Target, a YopX domain-containing protein from Paenibacillaceae: MRKIILKAVDEFDKKLYSVSAIDFKKNKISVQFKGNLENVYEFEDICIIQSTEMIDNNGNEVYESDLLSDGVKTFCINYNKSKGLYCGTEVNSVEEESLEVLLRRRFIVVGNFYTEKAR

Starting binder, a nanobody: EVQLQASGGGLVQAGGSLRLSCAASGRTSSIYAMAWFRQAPGKEREFVTAIKRKSGRTSYTDSVKGRFTISRDNAKNTVYLEMNSLKPEDTAVYYCATSTPRPPFNPGYEGSYDYWGQGTQVTVSS

Predicted starting complex, target first:
């Protein structure tokens, strides 16, 4: 059985939250906010990002939209439907490479697109 | 498919105020967020502020927090930027931009926005 490992991000506060519940009937997502406190979001106000279930060489779990770098190039992780696997697209480029290859080449998580500060 | 018309720029003394507006037309029902960016002479265009169309959530770059306020009028498909306590460093061409709902979205990134206005000049004299 495939594991469901999710985080959520509010694009405007740029923080990642652990997801504690999803209510599809009411269209609400509950996240862990501070210690044991929870916040509840409407579906349209927060984005769910899924774990790829892959780990970089530093032991970081890789999530959708994570930024992976080898110090020279940086790739943003997405699911490529046509290939049926997670890939990275190089920032400011059209170059694409599979997540598995990026991890074999020792790319590590350096951030997430949703939480990056404006440059 | 969406056209943006920015207006309200001008010349103002330091410490003064200006109000910019950006009216959207065309397929405005597709708008997810609207933003202001600015570009000073010889510098890269930088994020100023954004507002989410439906919820009204806002984000500001640190250098304008407390001085600038973005607001929206969804009935007119218009956003406003109230700029107070203006400094010479705020001198730039101010551009409005809009995004459609296509993840991933980061309000601080130019690449998250699909349509751009022509810009309006703001000049702050000392």
């Amino acid at each position: 059985m495939r594991k469901i490992i999710l985080k959520a991000v509010d694009e405007f506060d740029k923080k990642l939250y652990s997801v504690s519940a999803i209510d599809f009937k009411k269209n609400k997502i509950s996240v862990q906010f501070k210690g044991n406190l929870e916040n509840v979001y409407e579906f349209e106000d927060i984005c769910i990002i899924q774990s790829t279930e892959m780990i970089d060489n530093n032991g970081n779990e890789v999530y959708e939209s994570d930024l992976l770098s080898d110090g020279v190039k940086t790739f943003c992780i997405n699911y490529n439907k046509s290939k049926g696997l997670y890939c990275g697209t190089e920032v400011n480029s059209v170059e694409e490479e599979s997540l598995e290859v990026l991890l074999r080449r020792r790319f590590i998580v350096v951030g997430n697109f949703y939480t990056e500060k404006a440059r | 498919e969406v056209q943006l018309q920015a207006s309200g720029g001008g010349l103002v003394q330091a410490g003064g105020s200006l109000r910019l507006s950006c009216a959207a037309s065309g397929r405005t029902s597709s708008i997810y967020a609207m933003a202001w960016f600015r570009q000073a002479p010889g510098k890269e265009r930088e994020f100023v502020t954004a507002i989410k169309r439906k919820s009204g959530r806002t984000s500001y770059t640190d250098s304008v927090k407390g001085r600038f306020t973005i607001s929206r009028d969804n009935a007119k498909n218009t956003v406003y930027l109230e700029m107070n306590s203006l400094k010479p460093e705020d001198t730039a061409v101010y551009y409005c931009a809009t995004s459609t709902p296509r993840p991933p979205f980061n309000p601080g990134y130019e690449g998250s926005y699909d349509y751009w206005g022509q810009g309006t000049q703001v000049t702050v004299s000392s």

The site comprises target residues D10 to K14, E44, D45, S65 and F113 to R119, mostly in loops and helices. Numbering is sequential along each chain, without antibody conventions. All structures and binding effects here are computed predictions, not experimental findings. Each candidate modifies the template, the best design so far.

## Candidate 1

Binder N106 hydrogen-bonds to target K14 and the F113 and E116 backbone, while G108 grazes K14 and A118. How do N106→S and G108→M affect affinity?

Predicted affinity decreases, and no reliable pose emerges. Serine may be too short to maintain asparagine's bonds, though methionine could also contribute.

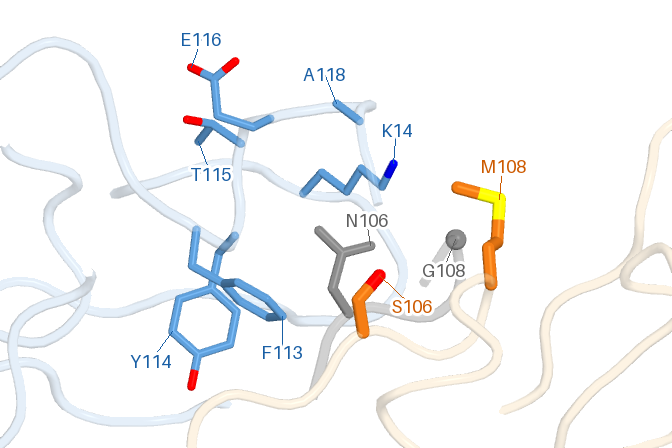
N106→S and G108→M near target K14, F113 and E116, with old side chains gray, new ones orange and target residues blue. Dashes in these pictures mark polar contacts in a single prediction; only those that persist from model to model count as bonds in the text.

## Candidate 2

Binder I51 grazes target F12, G108 grazes K14 and A118, and Y109 rests against F113 and E116. Do I51→V, G108→D and Y109→F leave affinity intact?

Predicted affinity actually increases, and this becomes the template. D108 forms a salt bridge with target K14 and hydrogen-bonds to the A118 backbone. Both D108 and F109 lie against K117 and A118, and F109 also touches E116. The charge pairing plausibly helps, but no substitution is isolated.

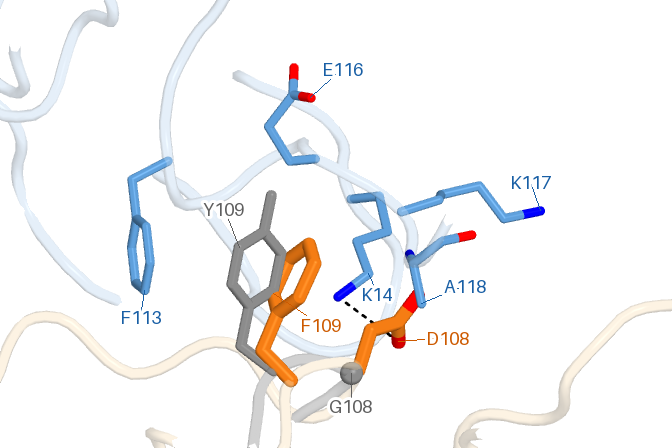
G108→D and Y109→F beside target K14 and E116 to A118.

## Candidate 3

Binder P103 brushes target Y114, and E110 has no lasting contact. Do P103→D and E110→P leave binding intact?

Yes, and modelled binding improves, so both are carried forward. D103 hydrogen-bonds to target Y114, and binder F109 gains contact with F113. P110 stays off the target but might stiffen CDR3. Either substitution could be responsible.

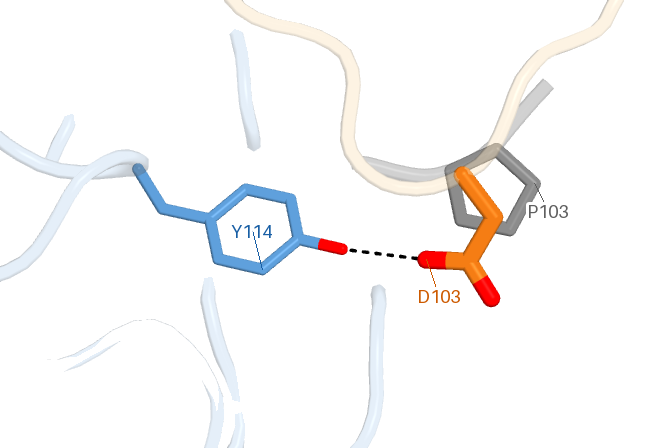
P103→D beside target Y114.

## Candidate 4

Binder Y32 hydrogen-bonds to target E11, and N106 to K14 and the F113 and E116 backbone. Is the Y32→K, N106→S variant a stronger binder than the template?

No, it is predicted to be far weaker, and the pose shifts. K32 finds no steady partner despite its charge, and S106 only rests on target F113. Losing hydrogen bonds at both positions probably loosens the fit.

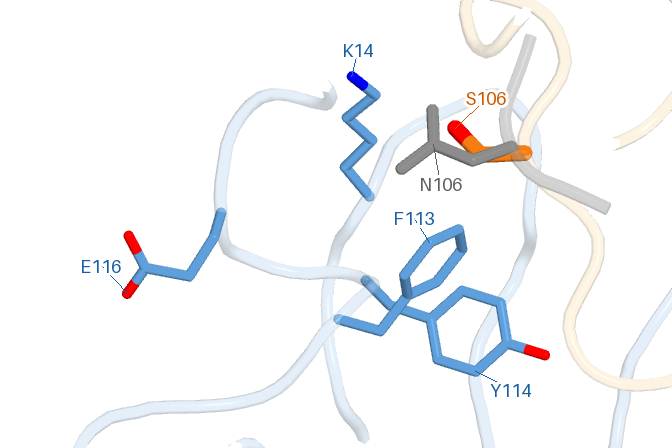
N106→S among target K14, F113, Y114 and E116.

## Candidate 5

Binder V51 grazes target F12, D103 bonds to Y114, and D108 to K14 and A118. What do V51→I, D103→K and D108→V do to affinity?

Computed affinity decreases. I51 still grazes F12, and K103 only brushes Y114. V108 keeps contact with target K117 and A118 but cannot pair with K14. The missing polar bonds are a likely cost.

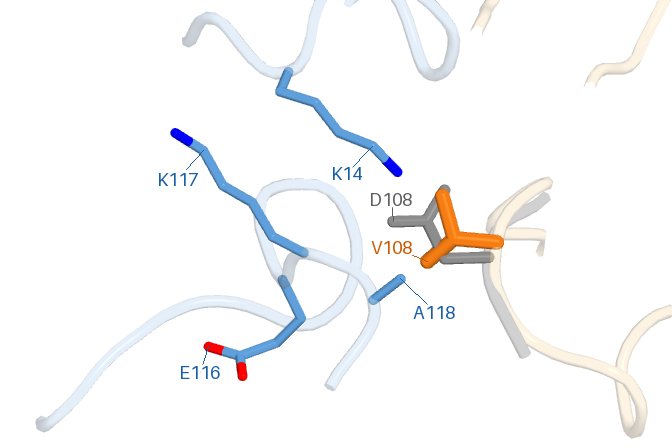
D108→V near target K14, K117 and A118.

## Candidate 6

Binder S55 and T58 lightly touch target D45 and F12, respectively. Is affinity intact after S55→F and T58→L?

No, predicted affinity drops sharply. F55 presses against target E44, L58 grazes F12 and D13, and the pose shifts, separating binder D108 from A118. Greasy bulk may suit this acidic edge poorly.

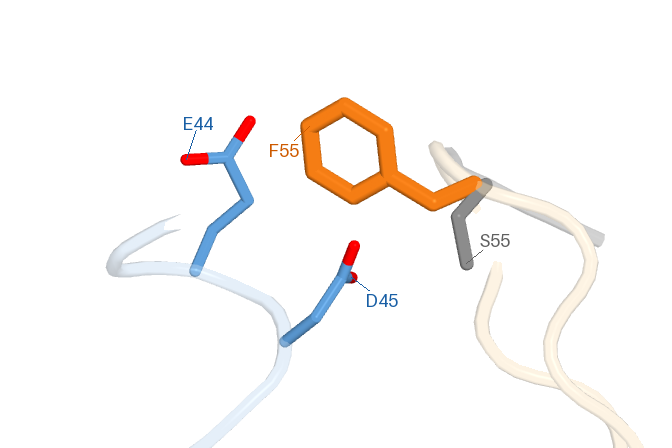
S55→F near target E44 and D45, with the old binder laid onto the new pose.

## Candidate 7

Binder R57 forms salt bridges with target D10 and D13 and lies against F12, while F109 contacts F113 and E116. Do R57→Y and F109→L preserve binding?

No, they severely impair modelled binding, leaving no dependable pose. Tyrosine lacks the charge to pair with the aspartates, and leucine lacks the flat ring. Both losses may matter.

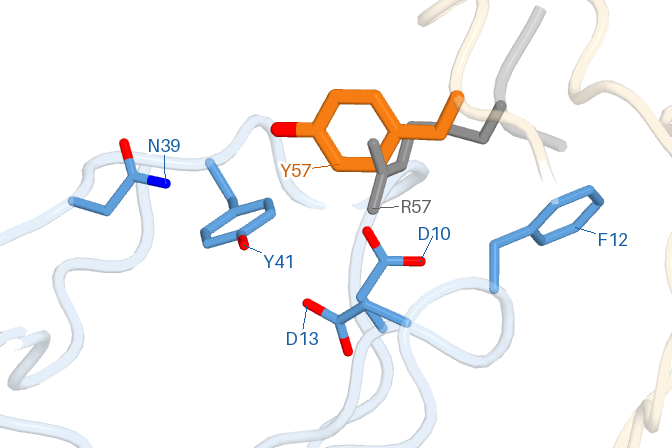
R57→Y near target D10, F12 and D13.

## Candidate 8

Binder N106 bonds to target K14, F113 and E116, and F109 also touches the latter two. Does the N106→M, F109→I variant bind more strongly?

No, it is expected to bind far more weakly. In a shifted pose, M106 lies against target K14, F113 and Y114 without hydrogen bonds, and I109 loses steady contact. Hydrophobic packing apparently cannot replace the amide and ring together.

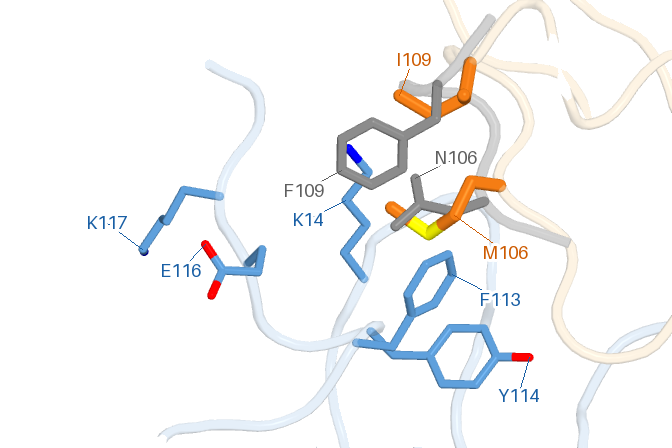
N106→M and F109→I near target K14, F113, Y114 and E116.

## Candidate 9

Binder A50 grazes target F12. K52 rests on F12, bonds to the E44 backbone and pairs with D45. What is the effect of A50→G and K52→D on affinity?

Predicted affinity decreases greatly, with no trustworthy pose. Aspartate probably repels target E44 and D45, while glycine may loosen CDR2.

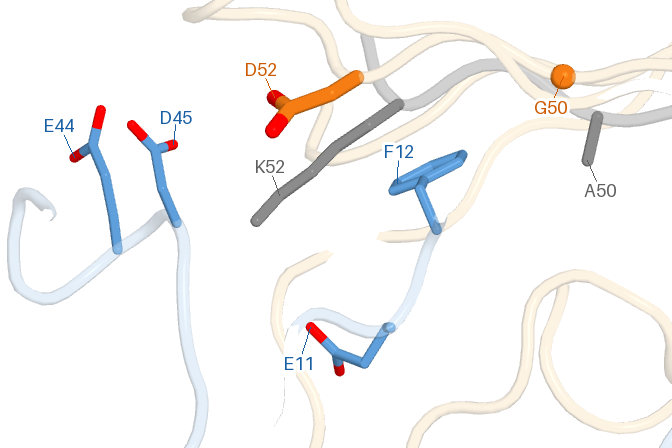
K52→D and A50→G near target F12, E44 and D45.

## Candidate 10

Binder K52 contacts target F12, E44 and D45, while T58 grazes F12 and S112 grazes F113. Does affinity survive K52→Y, T58→Y and S112→P?

No, computed affinity falls steeply, and the pose is uncertain. The tyrosines might crowd the area around F12, or proline might distort CDR3, but there are no reliable contacts to tell which.

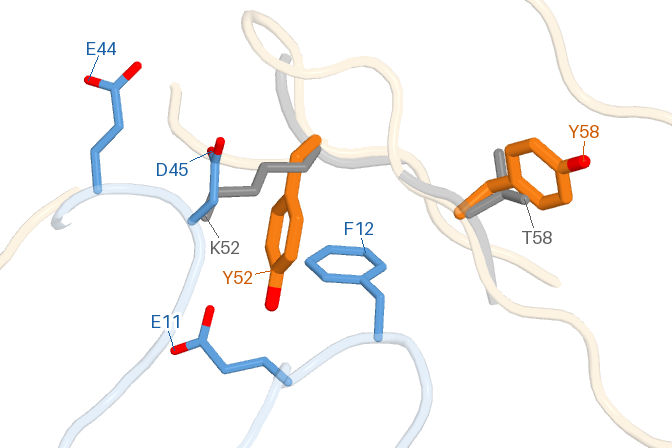
K52→Y and T58→Y near target F12, E44 and D45, with the variant laid onto the template's pose.

## Candidate 11

Binder V51 grazes target F12, and R57 pairs with D10 and D13. Is binding intact after V51→E and R57→Y?

No, predicted binding is impaired. E51 remains peripheral, and Y57 lies against target D10 and F12 without salt bridges, the likely cost. The decline is milder than in candidate 7, suggesting that F109→L contributed there.

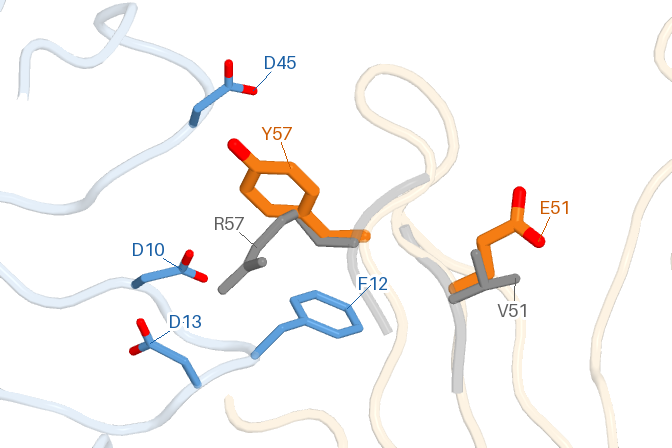
R57→Y and V51→E near target D10, F12, D13 and D45.

## Candidate 12

Binder R57 pairs with target D10 and D13, F105 lies against E11 and F12, and D108 pairs with K14. Do R57→F, F105→L and D108→Q make a stronger binder?

No, the prediction is far weaker, without a credible pose. Removing two paired charges and an aromatic ring likely costs too much, though their shares are unknown.

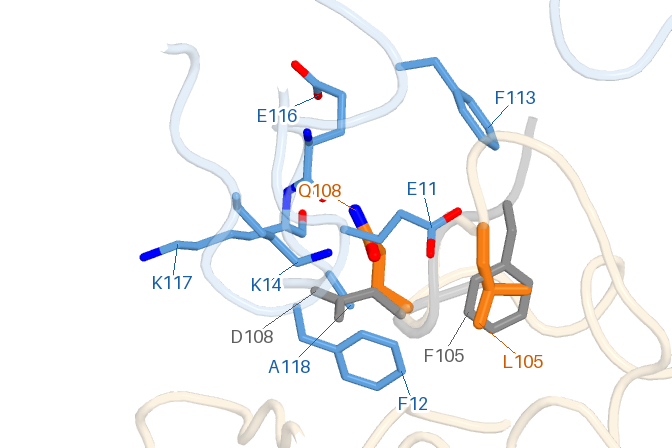
D108→Q and F105→L near target E11, F12 and K14, with the variant laid onto the template's pose.

## Candidate 13

Binder G111 has no steady contact, and S112 brushes target F113. How does affinity respond to G111→S and S112→Q?

Predicted affinity increases, making this the template. S111 stays off the target, while Q112 settles against F113, perhaps helped by its longer reach. The gain comes despite binder F109 leaving F113 and K52 losing its salt bridge with D45.

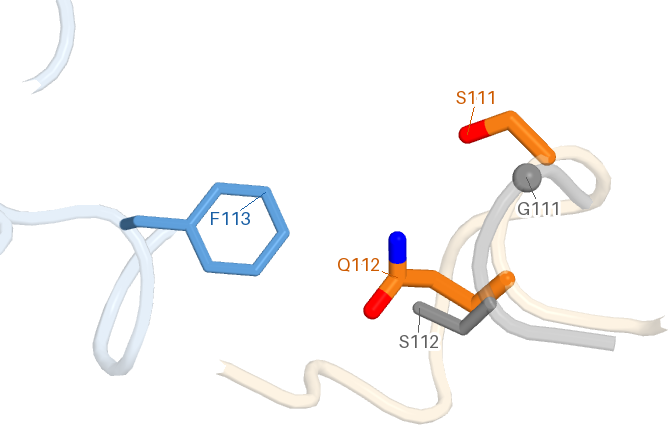
S112→Q and G111→S beside target F113.

## Candidate 14

Binder N106 bonds to target K14, F113 and E116, and P107 rests on E11 and F12. Do N106→G and P107→A leave affinity intact?

No, modelled affinity drops sharply, and no convincing pose remains. Removing the amide and the rigid proline probably costs both hydrogen bonds and loop shape.

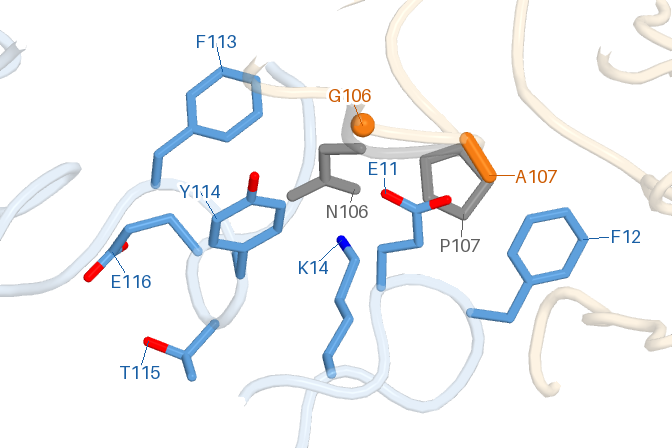
N106→G and P107→A near target E11, F12, K14, F113 and E116.

## Candidate 15

Binder V51 grazes target F12, and K54 now only brushes E44. Do V51→I and K54→S preserve binding?

Yes, predicted binding is essentially untouched, and the template stays. I51 grazes F12 and S54 grazes D45, so both positions seem peripheral here.

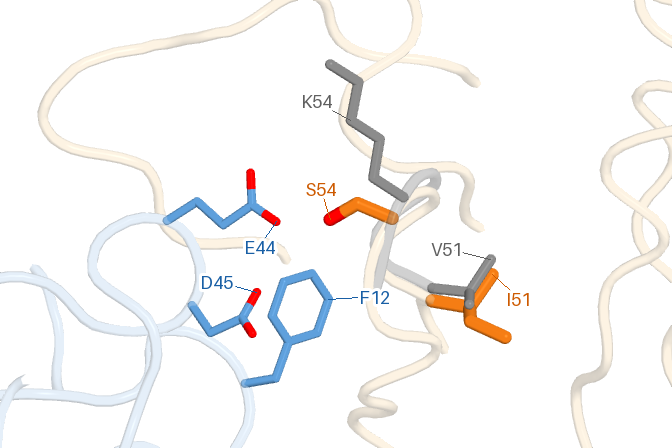
K54→S and V51→I near target F12, E44 and D45.

## Candidate 16

Binder K52 rests on target F12 and bonds to the E44 backbone, while D103 bonds to Y114. Is the K52→N, D103→T variant a stronger binder?

No, it is computed to be about equivalent, so the template stays. N52 retains contact with F12, and T103 only brushes Y114. Neither lost hydrogen bond appears essential in this template.

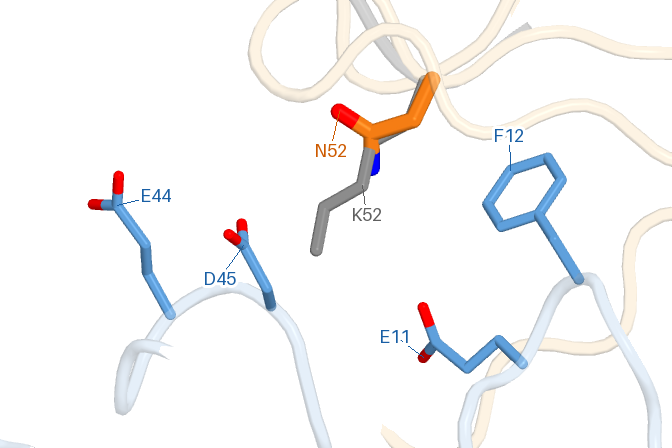
K52→N near target F12, E44 and D45.

## What the target favors

The best design is candidate 13, predicted to bind far better than the start, with a confidently modelled interface. It carries I51→V, P103→D, G108→D, Y109→F, E110→P, G111→S and S112→Q.

Its sequence: EVQLQASGGGLVQAGGSLRLSCAASGRTSSIYAMAWFRQAPGKEREFVTAVKRKSGRTSYTDSVKGRFTISRDNAKNTVYLEMNSLKPEDTAVYYCATSTPRDPFNPDFPSQYDYWGQGTQVTVSS

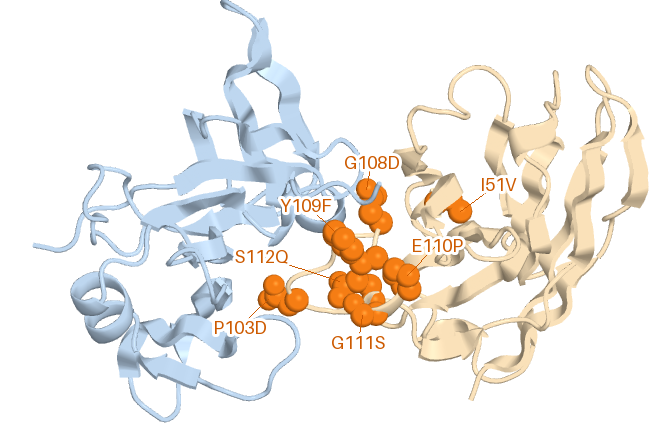
The whole final complex, with the target pale blue, the binder pale orange and side chains that differ from the start as orange spheres.

The predictions favor charged and polar partners surrounding close packing on target F12 and F113. On the binder, that means an amide at N106 for K14 and the nearby backbone, an acid at D108 for K14, and a positive R57 for D10 and D13. They also favor keeping the rings of Y32, P104, F105, P107 and F109, with Q112 reaching target F113. Because substitutions always came in groups, these individual roles are inferences.

Binder positions 51, 54 and 103 tolerate some variation, and 52 accepts lysine or asparagine. The predictions argue against an acid or aromatic at 52, added bulk at 55 and 58, aromatics at 57, aliphatic side chains at 109, and replacing N106, which accompanies a decline every time.